# Mutating a minibinder against a Serratia marcescens usher protein

The target is the fimbria/pilus outer membrane usher protein from Serratia marcescens.

Target sequence: MQQSLALVEVPNAGNVEIINSTGVTTDWRGYAVVPYINSYHKNRINLNPQSFDDSVEIENNSQTVIPTKGAIVVANFASHIGNRIIFKVHHRGTEIPFGAVATLRSDPGKSGIVGNNNAVYMSGMPDAGTITLRWGAGGSCQGNYSIEPNDSASRVKQISLQCE

Starting binder: SDEEDMKIAIKLIKGVKDPPKVLEAAAKKYGNPNQVPIKDVLKEFKKYLKKNPEYKKYLKLFQ

Backbone model:
Amino acid sequence: MQQSLALVEVPNAGNVEIINSTGVTTDWRGYAVVPYINSYHKNRINLNPQSFDDSVEIENNSQTVIPTKGAIVVANFASHIGNRIIFKVHHRGTEIPFGAVATLRSDPGKSGIVGNNNAVYMSGMPDAGTITLRWGAGGSCQGNYSIEPNDSASRVKQISLQCE
Amino acid sequence: SDEEDMKIAIKLIKGVKDPPKVLEAAAKKYGNPNQVPIKDVLKEFKKYLKKNPEYKKYLKLFQ
């Protein structure tokens, strides 16, 4: 029997569930152990996105590892605590149609629906980025935002977004 | 045994504050930063435990 293990590292992201190993979650450090993986075979390690805290941004939730016999292999999943932001969108002085879809260009999985008052809530957001809005048959615009790094606001931030 | 080594490694990874630092030290000897034989990781853990008195209780795993 060839026995290896995977050390899963999701920095500072606790309680992240590993789909392929029932009952295995990351601890408060962001570490989990997936024991008894198959040496010299592909072992797919999948994080359950439903287990992520709203503030956690994880860039990829799947990795494949191929350990040698009796080895520890590290599966590092890039993560950080993302911002919670309400964007107040401004587009050429006009209202954005209710239900327009906003996405983060660097991670389209981060999305939100524009509601009343040209506002859209997005969570898990990096400190800076480009927001793309799309609505209707071909309506779109983009806007950039930035916030101070290490702003201690675990609270929701309100940012005016100039969308062009 | 290989199974016993696995169980010891799991206990140390769960009990030590920053296991990746120990893995990194072991990896420098083999040139593979993301994959290290468990036996070599345990050698580095043993050195680490001797240098860090708060983890001295784990040394008995190596008897």

Every structure and binding outcome described here is computed, not measured.

## Step 1: Q35E and I38W

Q: Binder Q35 hydrogen-bonds to target I66 and T68, while binder I38 rests against target G70, A71 and I72. What do Q35E and I38W do?

A: Predicted affinity is far lower, so the starting design remains the baseline. The model cannot place the variant reliably. Tryptophan may be too bulky, or glutamate may disrupt the hydrogen bonding.

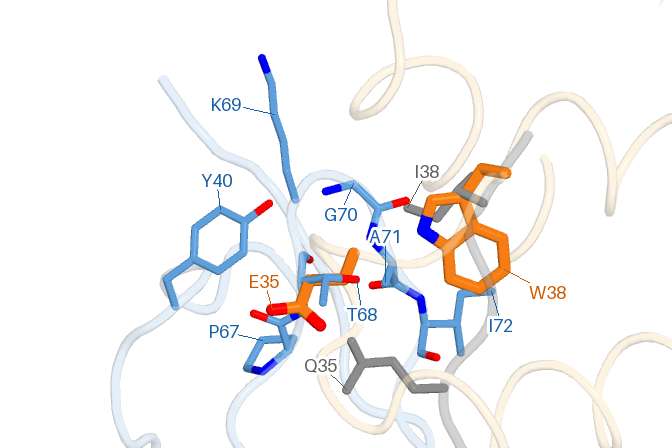
Q35E and I38W overlaid on the earlier pose near target T68, G70 and I72, with old side chains gray, new ones orange and target residues blue. In every panel, a dashed line is a polar contact in that particular model; only those that persist from model to model count as bonds in the text.

## Step 2: V36L

Q: Binder V36, in a strand, pairs its backbone with target I72. How does V36L fare?

A: Predicted affinity is about the same, and the baseline stays. Leucine keeps the backbone hydrogen bond, which needs no particular side chain.

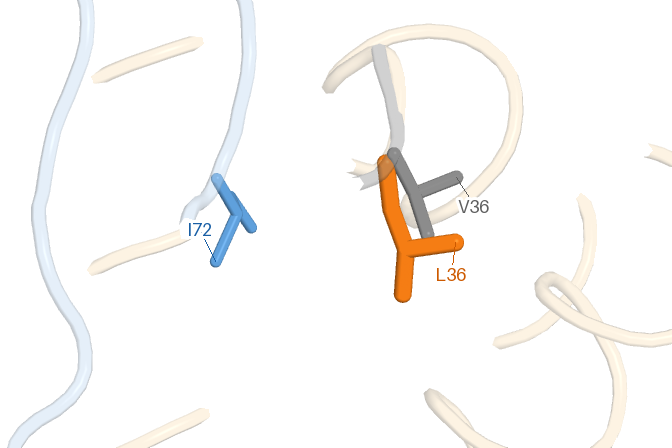
V36L beside target I72.

## Step 3: Q35E and I38P

Q: Binder Q35 touches the target's I66–T68 loop, and binder I38 forms a backbone hydrogen bond with target G70. What follows from Q35E with I38P?

A: The variant greatly underperforms in silico and is dropped. No dependable pose emerges. Proline lacks a backbone NH and could break the bond to G70, though glutamate may contribute too.

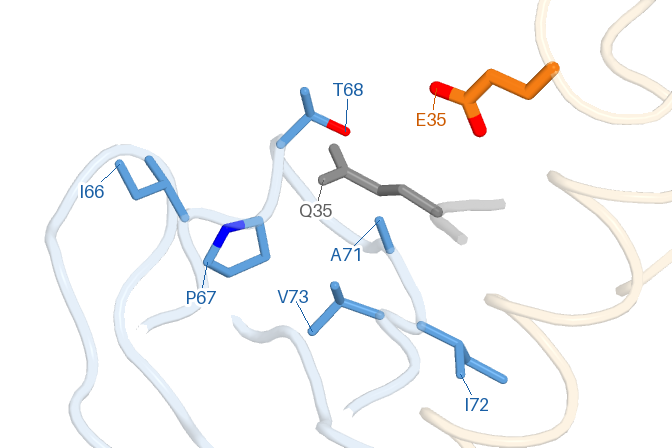
Q35E overlaid on the earlier pose near target I66, P67 and T68.

## Step 4: K7R and K14M

Q: In the binder's first helix, K7 grazes target Y36 and K14 grazes target R29. Do K7R and K14M matter?

A: The model sees little difference, so neither is kept. Binder R7 makes no lasting contact, and M14 reaches target D27 and V33 without evident benefit.

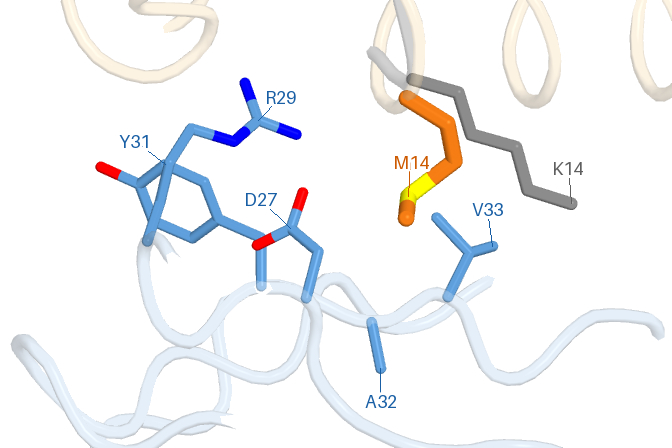
K14M near target D27, R29 and V33.

## Step 5: D2W and Q35N

Q: Binder D2 has no stable contact, while Q35 bonds to target I66 and T68. What happens with D2W and Q35N?

A: The pair is predicted to strengthen binding and becomes the baseline. Binder W2 lies against target Q3, S4, Y36 and G70 and hydrogen-bonds to the Q3 backbone. The shorter N35 retains the backbone bonds to target I66 and T68. Tryptophan's broad ring plausibly helps by covering more surface, but either mutation could be responsible.

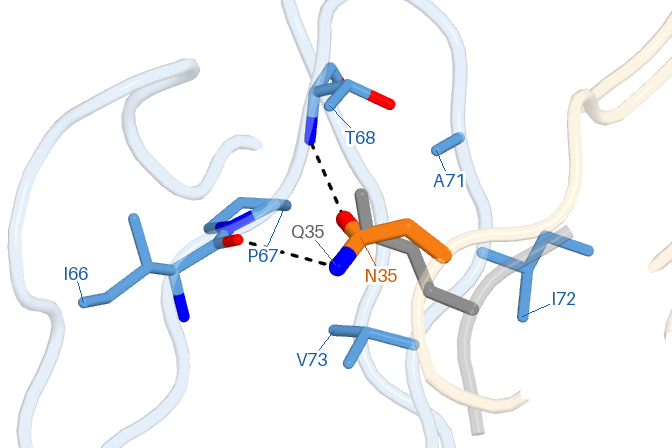
Q35N beside target I66, P67 and T68.

## Step 6: E3I and I38S

Q: Binder E3 hydrogen-bonds to target Y36, and binder I38 leans on target I72. How do E3I and I38S compare?

A: By the model, this variant is much less likely to bind, and it is discarded. Its placement is uncertain. Isoleucine cannot make glutamate's hydrogen bond, and serine offers little nonpolar surface, so both could cost something.

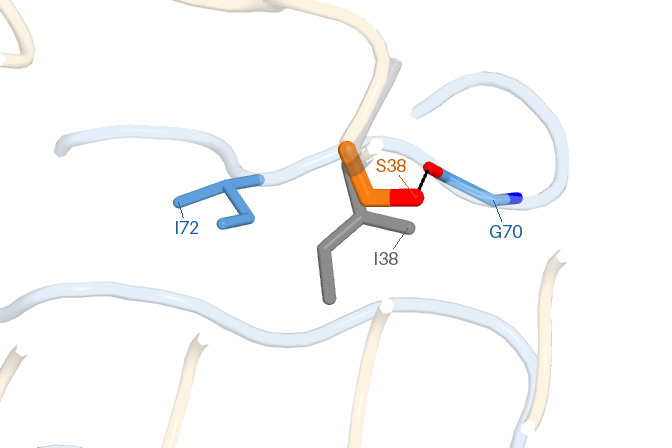
I38S near target G70 and I72.

## Step 7: N35Y

Q: Binder N35 bonds to the backbone of target I66 and T68. What does N35Y change?

A: Predicted affinity falls sharply, and the baseline holds. The model finds no convincing pose. Tyrosine probably neither fits against this loop nor reproduces the amide's hydrogen bonds.

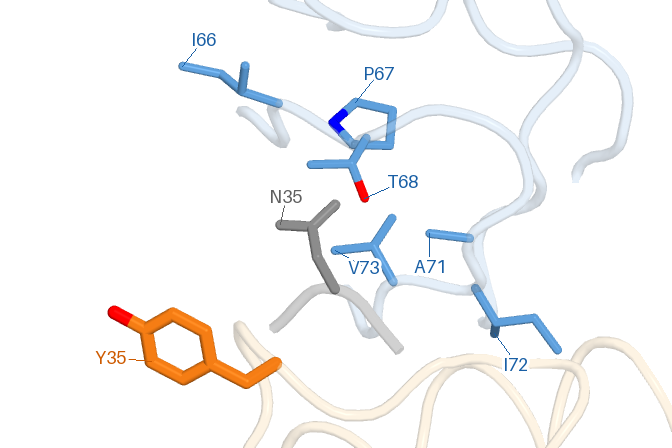
N35Y overlaid on the earlier pose near target I66, P67 and T68.

## Step 8: W2D and N35E

Q: Binder W2 covers target Q3, S4, Y36 and G70, and binder N35 holds the I66–T68 loop. What about W2D with N35E?

A: The variant underperforms in silico and is set aside. Binder D2 loses tryptophan's contacts, while E35 bonds to target T68 but not I66, whose backbone carbonyl would need a donor. Since E35 still allows a pose here, position 38 becomes the likelier problem in steps 1 and 3.

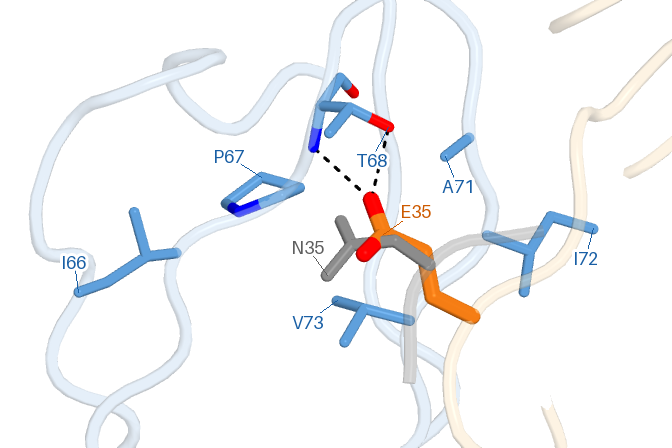
N35E beside target I66, T68 and A71.

## Step 9: P20R

Q: Binder P20, in the second helix, sits against target Y31. What is the effect of P20R?

A: Predicted affinity is higher, and R20 joins the baseline. Arginine forms a salt bridge with target E9 and touches V74, while a backbone bond between binder N34 and target V74 returns. Pairing with the acidic E9 is the likely source of the gain.

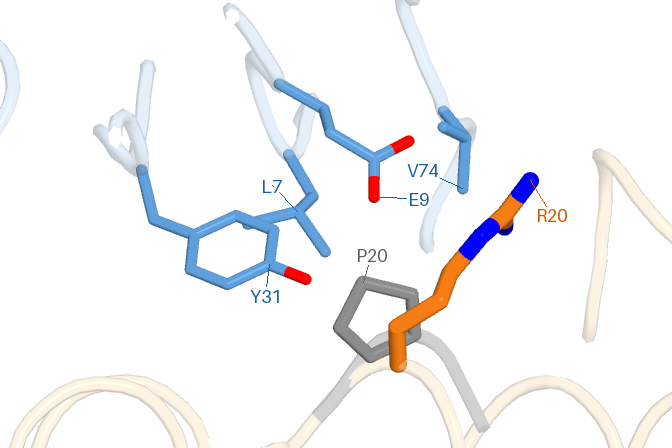
P20R among target E9, Y31 and V74.

## Step 10: R20P and V36Y

Q: Binder R20 pairs with target E9, and binder V36 with the backbone of target I72. Where do R20P and V36Y lead?

A: They are predicted to weaken binding greatly and are not kept. The binder's new Y36 touches target I72 and V74, but the salt bridge and binder N34's backbone bond disappear. Losing arginine probably explains part of the drop, and tyrosine may also disturb the strand pairing.

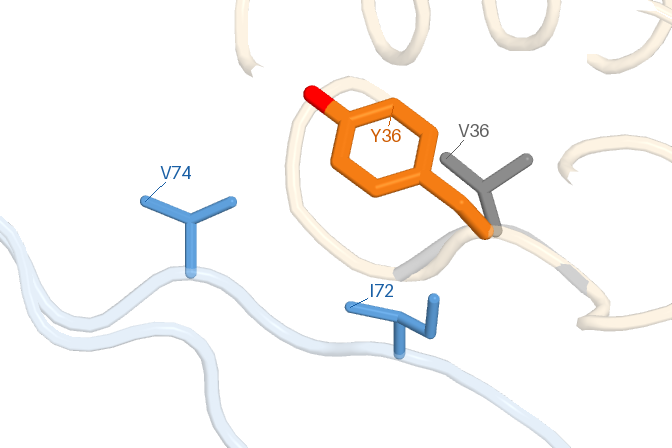
V36Y beside target I72 and V74.

## Step 11: E3H and P19F

Q: Binder E3 bonds to target Y36, and binder P19 touches target Y31. How do E3H and P19F perform?

A: This variant outperforms the baseline in silico and replaces it. Binder H3 only brushes target Y36, whereas F19 nestles against target L7, R29 and Y31. An aromatic ring suits those largely nonpolar surfaces, making F19 the likelier contributor, although it is not tested alone.

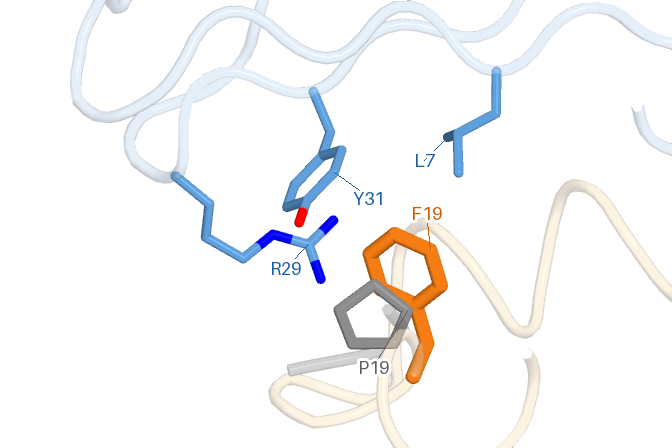
P19F among target L7, R29 and Y31.

## Step 12: F19N and Y30H

Q: Binder F19 contacts target L7, R29 and Y31, while binder Y30 has no regular target partner. What do F19N and Y30H bring?

A: Predicted affinity is much lower, so both are dropped. Binder N19 hardly reaches those residues, and H30 stays off the target. A small polar side chain probably leaves the patch uncovered, though H30 could affect the binder's fold.

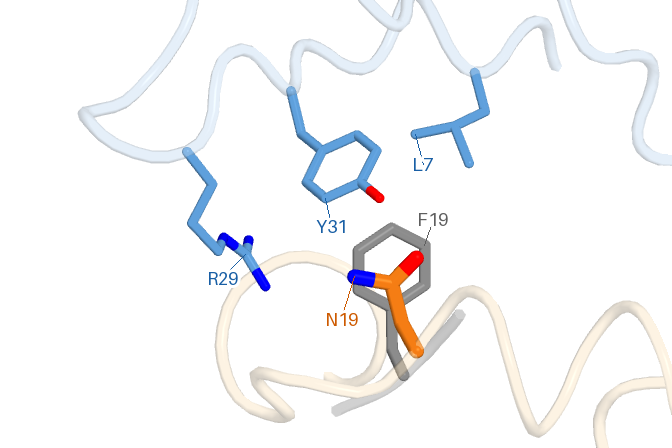
F19N near target L7, R29 and Y31.

## Step 13: R20Q

Q: Binder R20 bridges to target E9 and lies against Y31. How does the neutral R20Q compare?

A: The model rates it far less likely to bind, and arginine stays. Glutamine loses the salt bridge and scarcely touches target Y31. This lone mutation suggests that arginine's charge and reach matter.

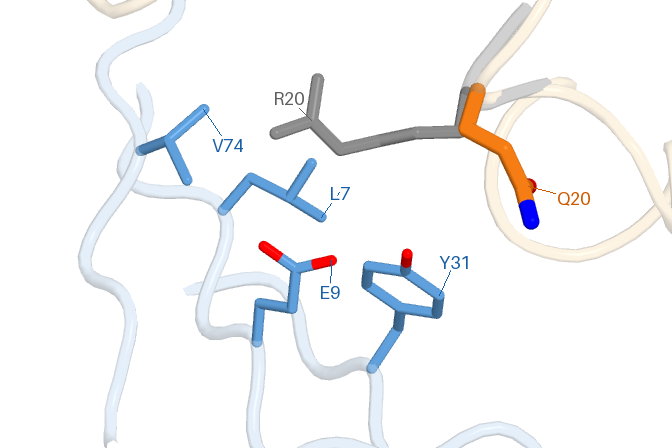
R20Q near target E9 and Y31.

## Step 14: A9V and K14R

Q: Binder A9 lightly touches target L5, as binder K14 does target R29. What comes of A9V and K14R?

A: The pair is predicted to weaken binding and is left behind. Binder V9 gains contact with target I72, and R14 remains marginal. The contacts do not explain the loss.

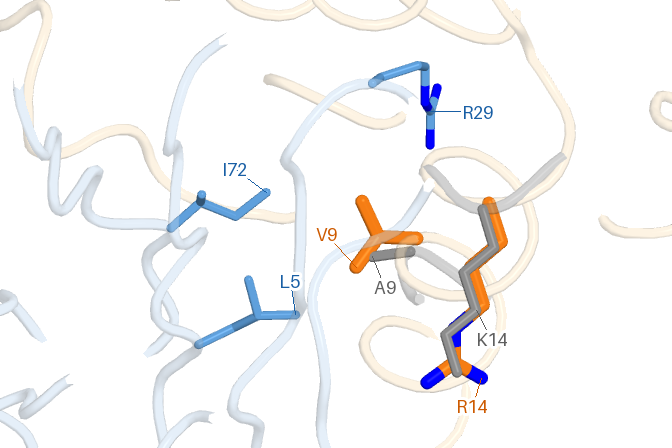
A9V and K14R near target L5, R29 and I72.

## Step 15: F19W and N35T

Q: Binder F19 covers target L7, R29 and Y31, and binder N35 bonds to target I66 and T68. What happens with F19W and N35T?

A: The variant underperforms by a wide margin in silico, leaving the baseline unchanged. No trustworthy pose is found. Tryptophan may overfill its site, or threonine may be too short to bond with the loop.

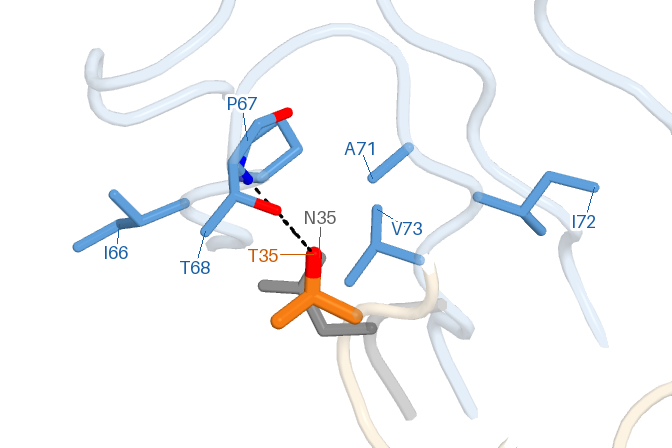
N35T near target I66, P67 and T68.

## Step 16: F19N and N34I

Q: Binder F19 spans target L7, R29 and Y31, while binder N34 touches target V74 and bonds to its backbone. How do F19N and N34I fare?

A: Predicted affinity drops steeply, and neither is retained. Binder I34 preserves the V74 contacts, but N19 keeps only target Y31. As in step 12, losing phenylalanine is the probable cause.

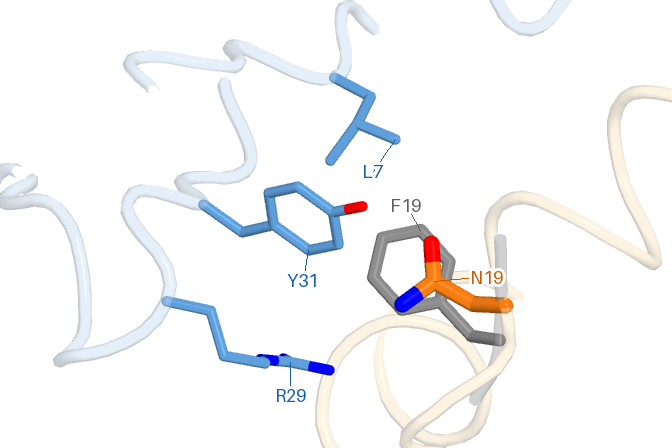
F19N beside target L7, R29 and Y31.

## Step 17: K7L and R20V

Q: Binder K7 skims target Y36, and binder R20 pairs with target E9. What do K7L and R20V do?

A: Binding is much less likely, by the model, so the baseline stands. The pose is unresolved. Valine cannot form the salt bridge, which fits step 13, though leucine's part is unknown.

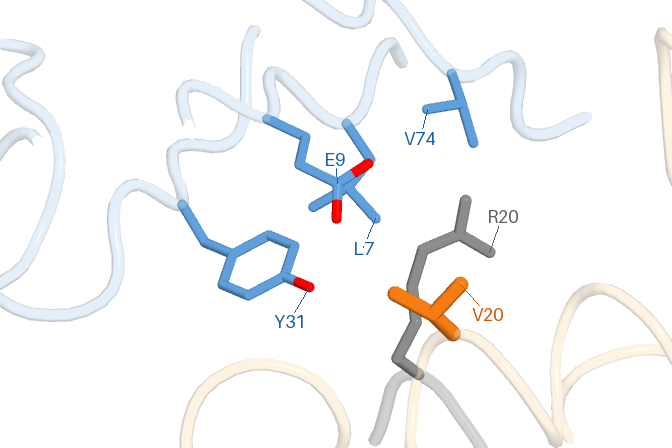
R20V near target E9 and Y31.

## Step 18: K17M and I38G

Q: Binder K17 touches target W28 and bonds through backbone to R29, while binder I38 rests on target G70, A71 and I72. What follows from K17M and I38G?

A: They are predicted to weaken binding severely and are discarded. The model settles on no clear pose. Glycine removes the nonpolar side chain and may loosen the helix. Every replacement of I38 has fared this way, though always alongside another mutation.

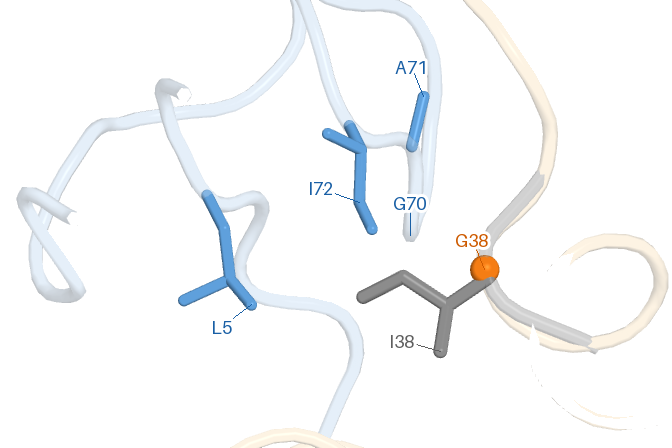
I38G near target G70, A71 and I72.

## Step 19: I10K and Y30H

Q: Binder I10 lies on target V33 and P35, and binder Y30 makes no consistent target contact. What is the result of I10K and Y30H?

A: Predicted affinity is lower, and the baseline is retained. Binder K10 keeps target V33 but loses P35, while H30 again finds no partner. A charged side chain probably suits this nonpolar patch poorly, though H30 may share the blame.

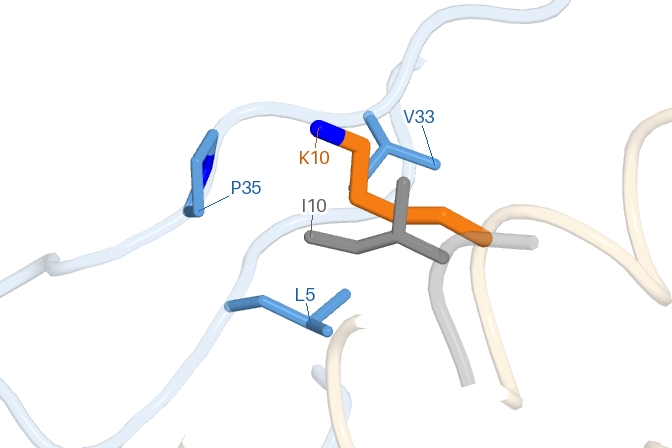
I10K near target L5, V33 and P35.

## What this target wants from a binder

The best design comes from step 11. It carries D2W, E3H, P19F, P20R and Q35N, has a confidently modelled interface, and far outperforms the start in silico.

Final binder: SWHEDMKIAIKLIKGVKDFRKVLEAAAKKYGNPNNVPIKDVLKEFKKYLKKNPEYKKYLKLFQ

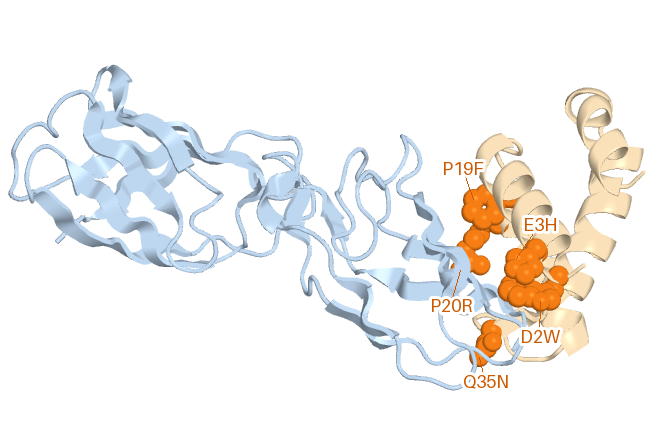
The final complex, with the target pale blue, the binder pale orange and the mutated side chains as orange spheres.

The predictions favor arginine at binder position 20, opposite target E9, and a side-chain amide at position 35 to bond with the target's I66–T68 loop. These have the most direct support, from single mutations. Paired mutations point to phenylalanine at 19 against target L7, R29 and Y31, isoleucine at 38 against target G70 to I72, and, more tentatively, tryptophan at 2 and isoleucine at 10.

Backbone hydrogen bonds also carry the modelled interface. Binder N34, V36 and I38 pair with target V74, I72 and G70, while binder I13, V16 and K17 bond to target R29. Position 36 accepts valine or leucine.

The predictions argue against neutral replacements for binder R20, tyrosine at 35, a small polar residue at 19, lysine at 10, and bulky, tiny or proline substitutes for I38. Extra contact alone, as seen at binder positions 9, 14 and 36, does not guarantee higher predicted affinity.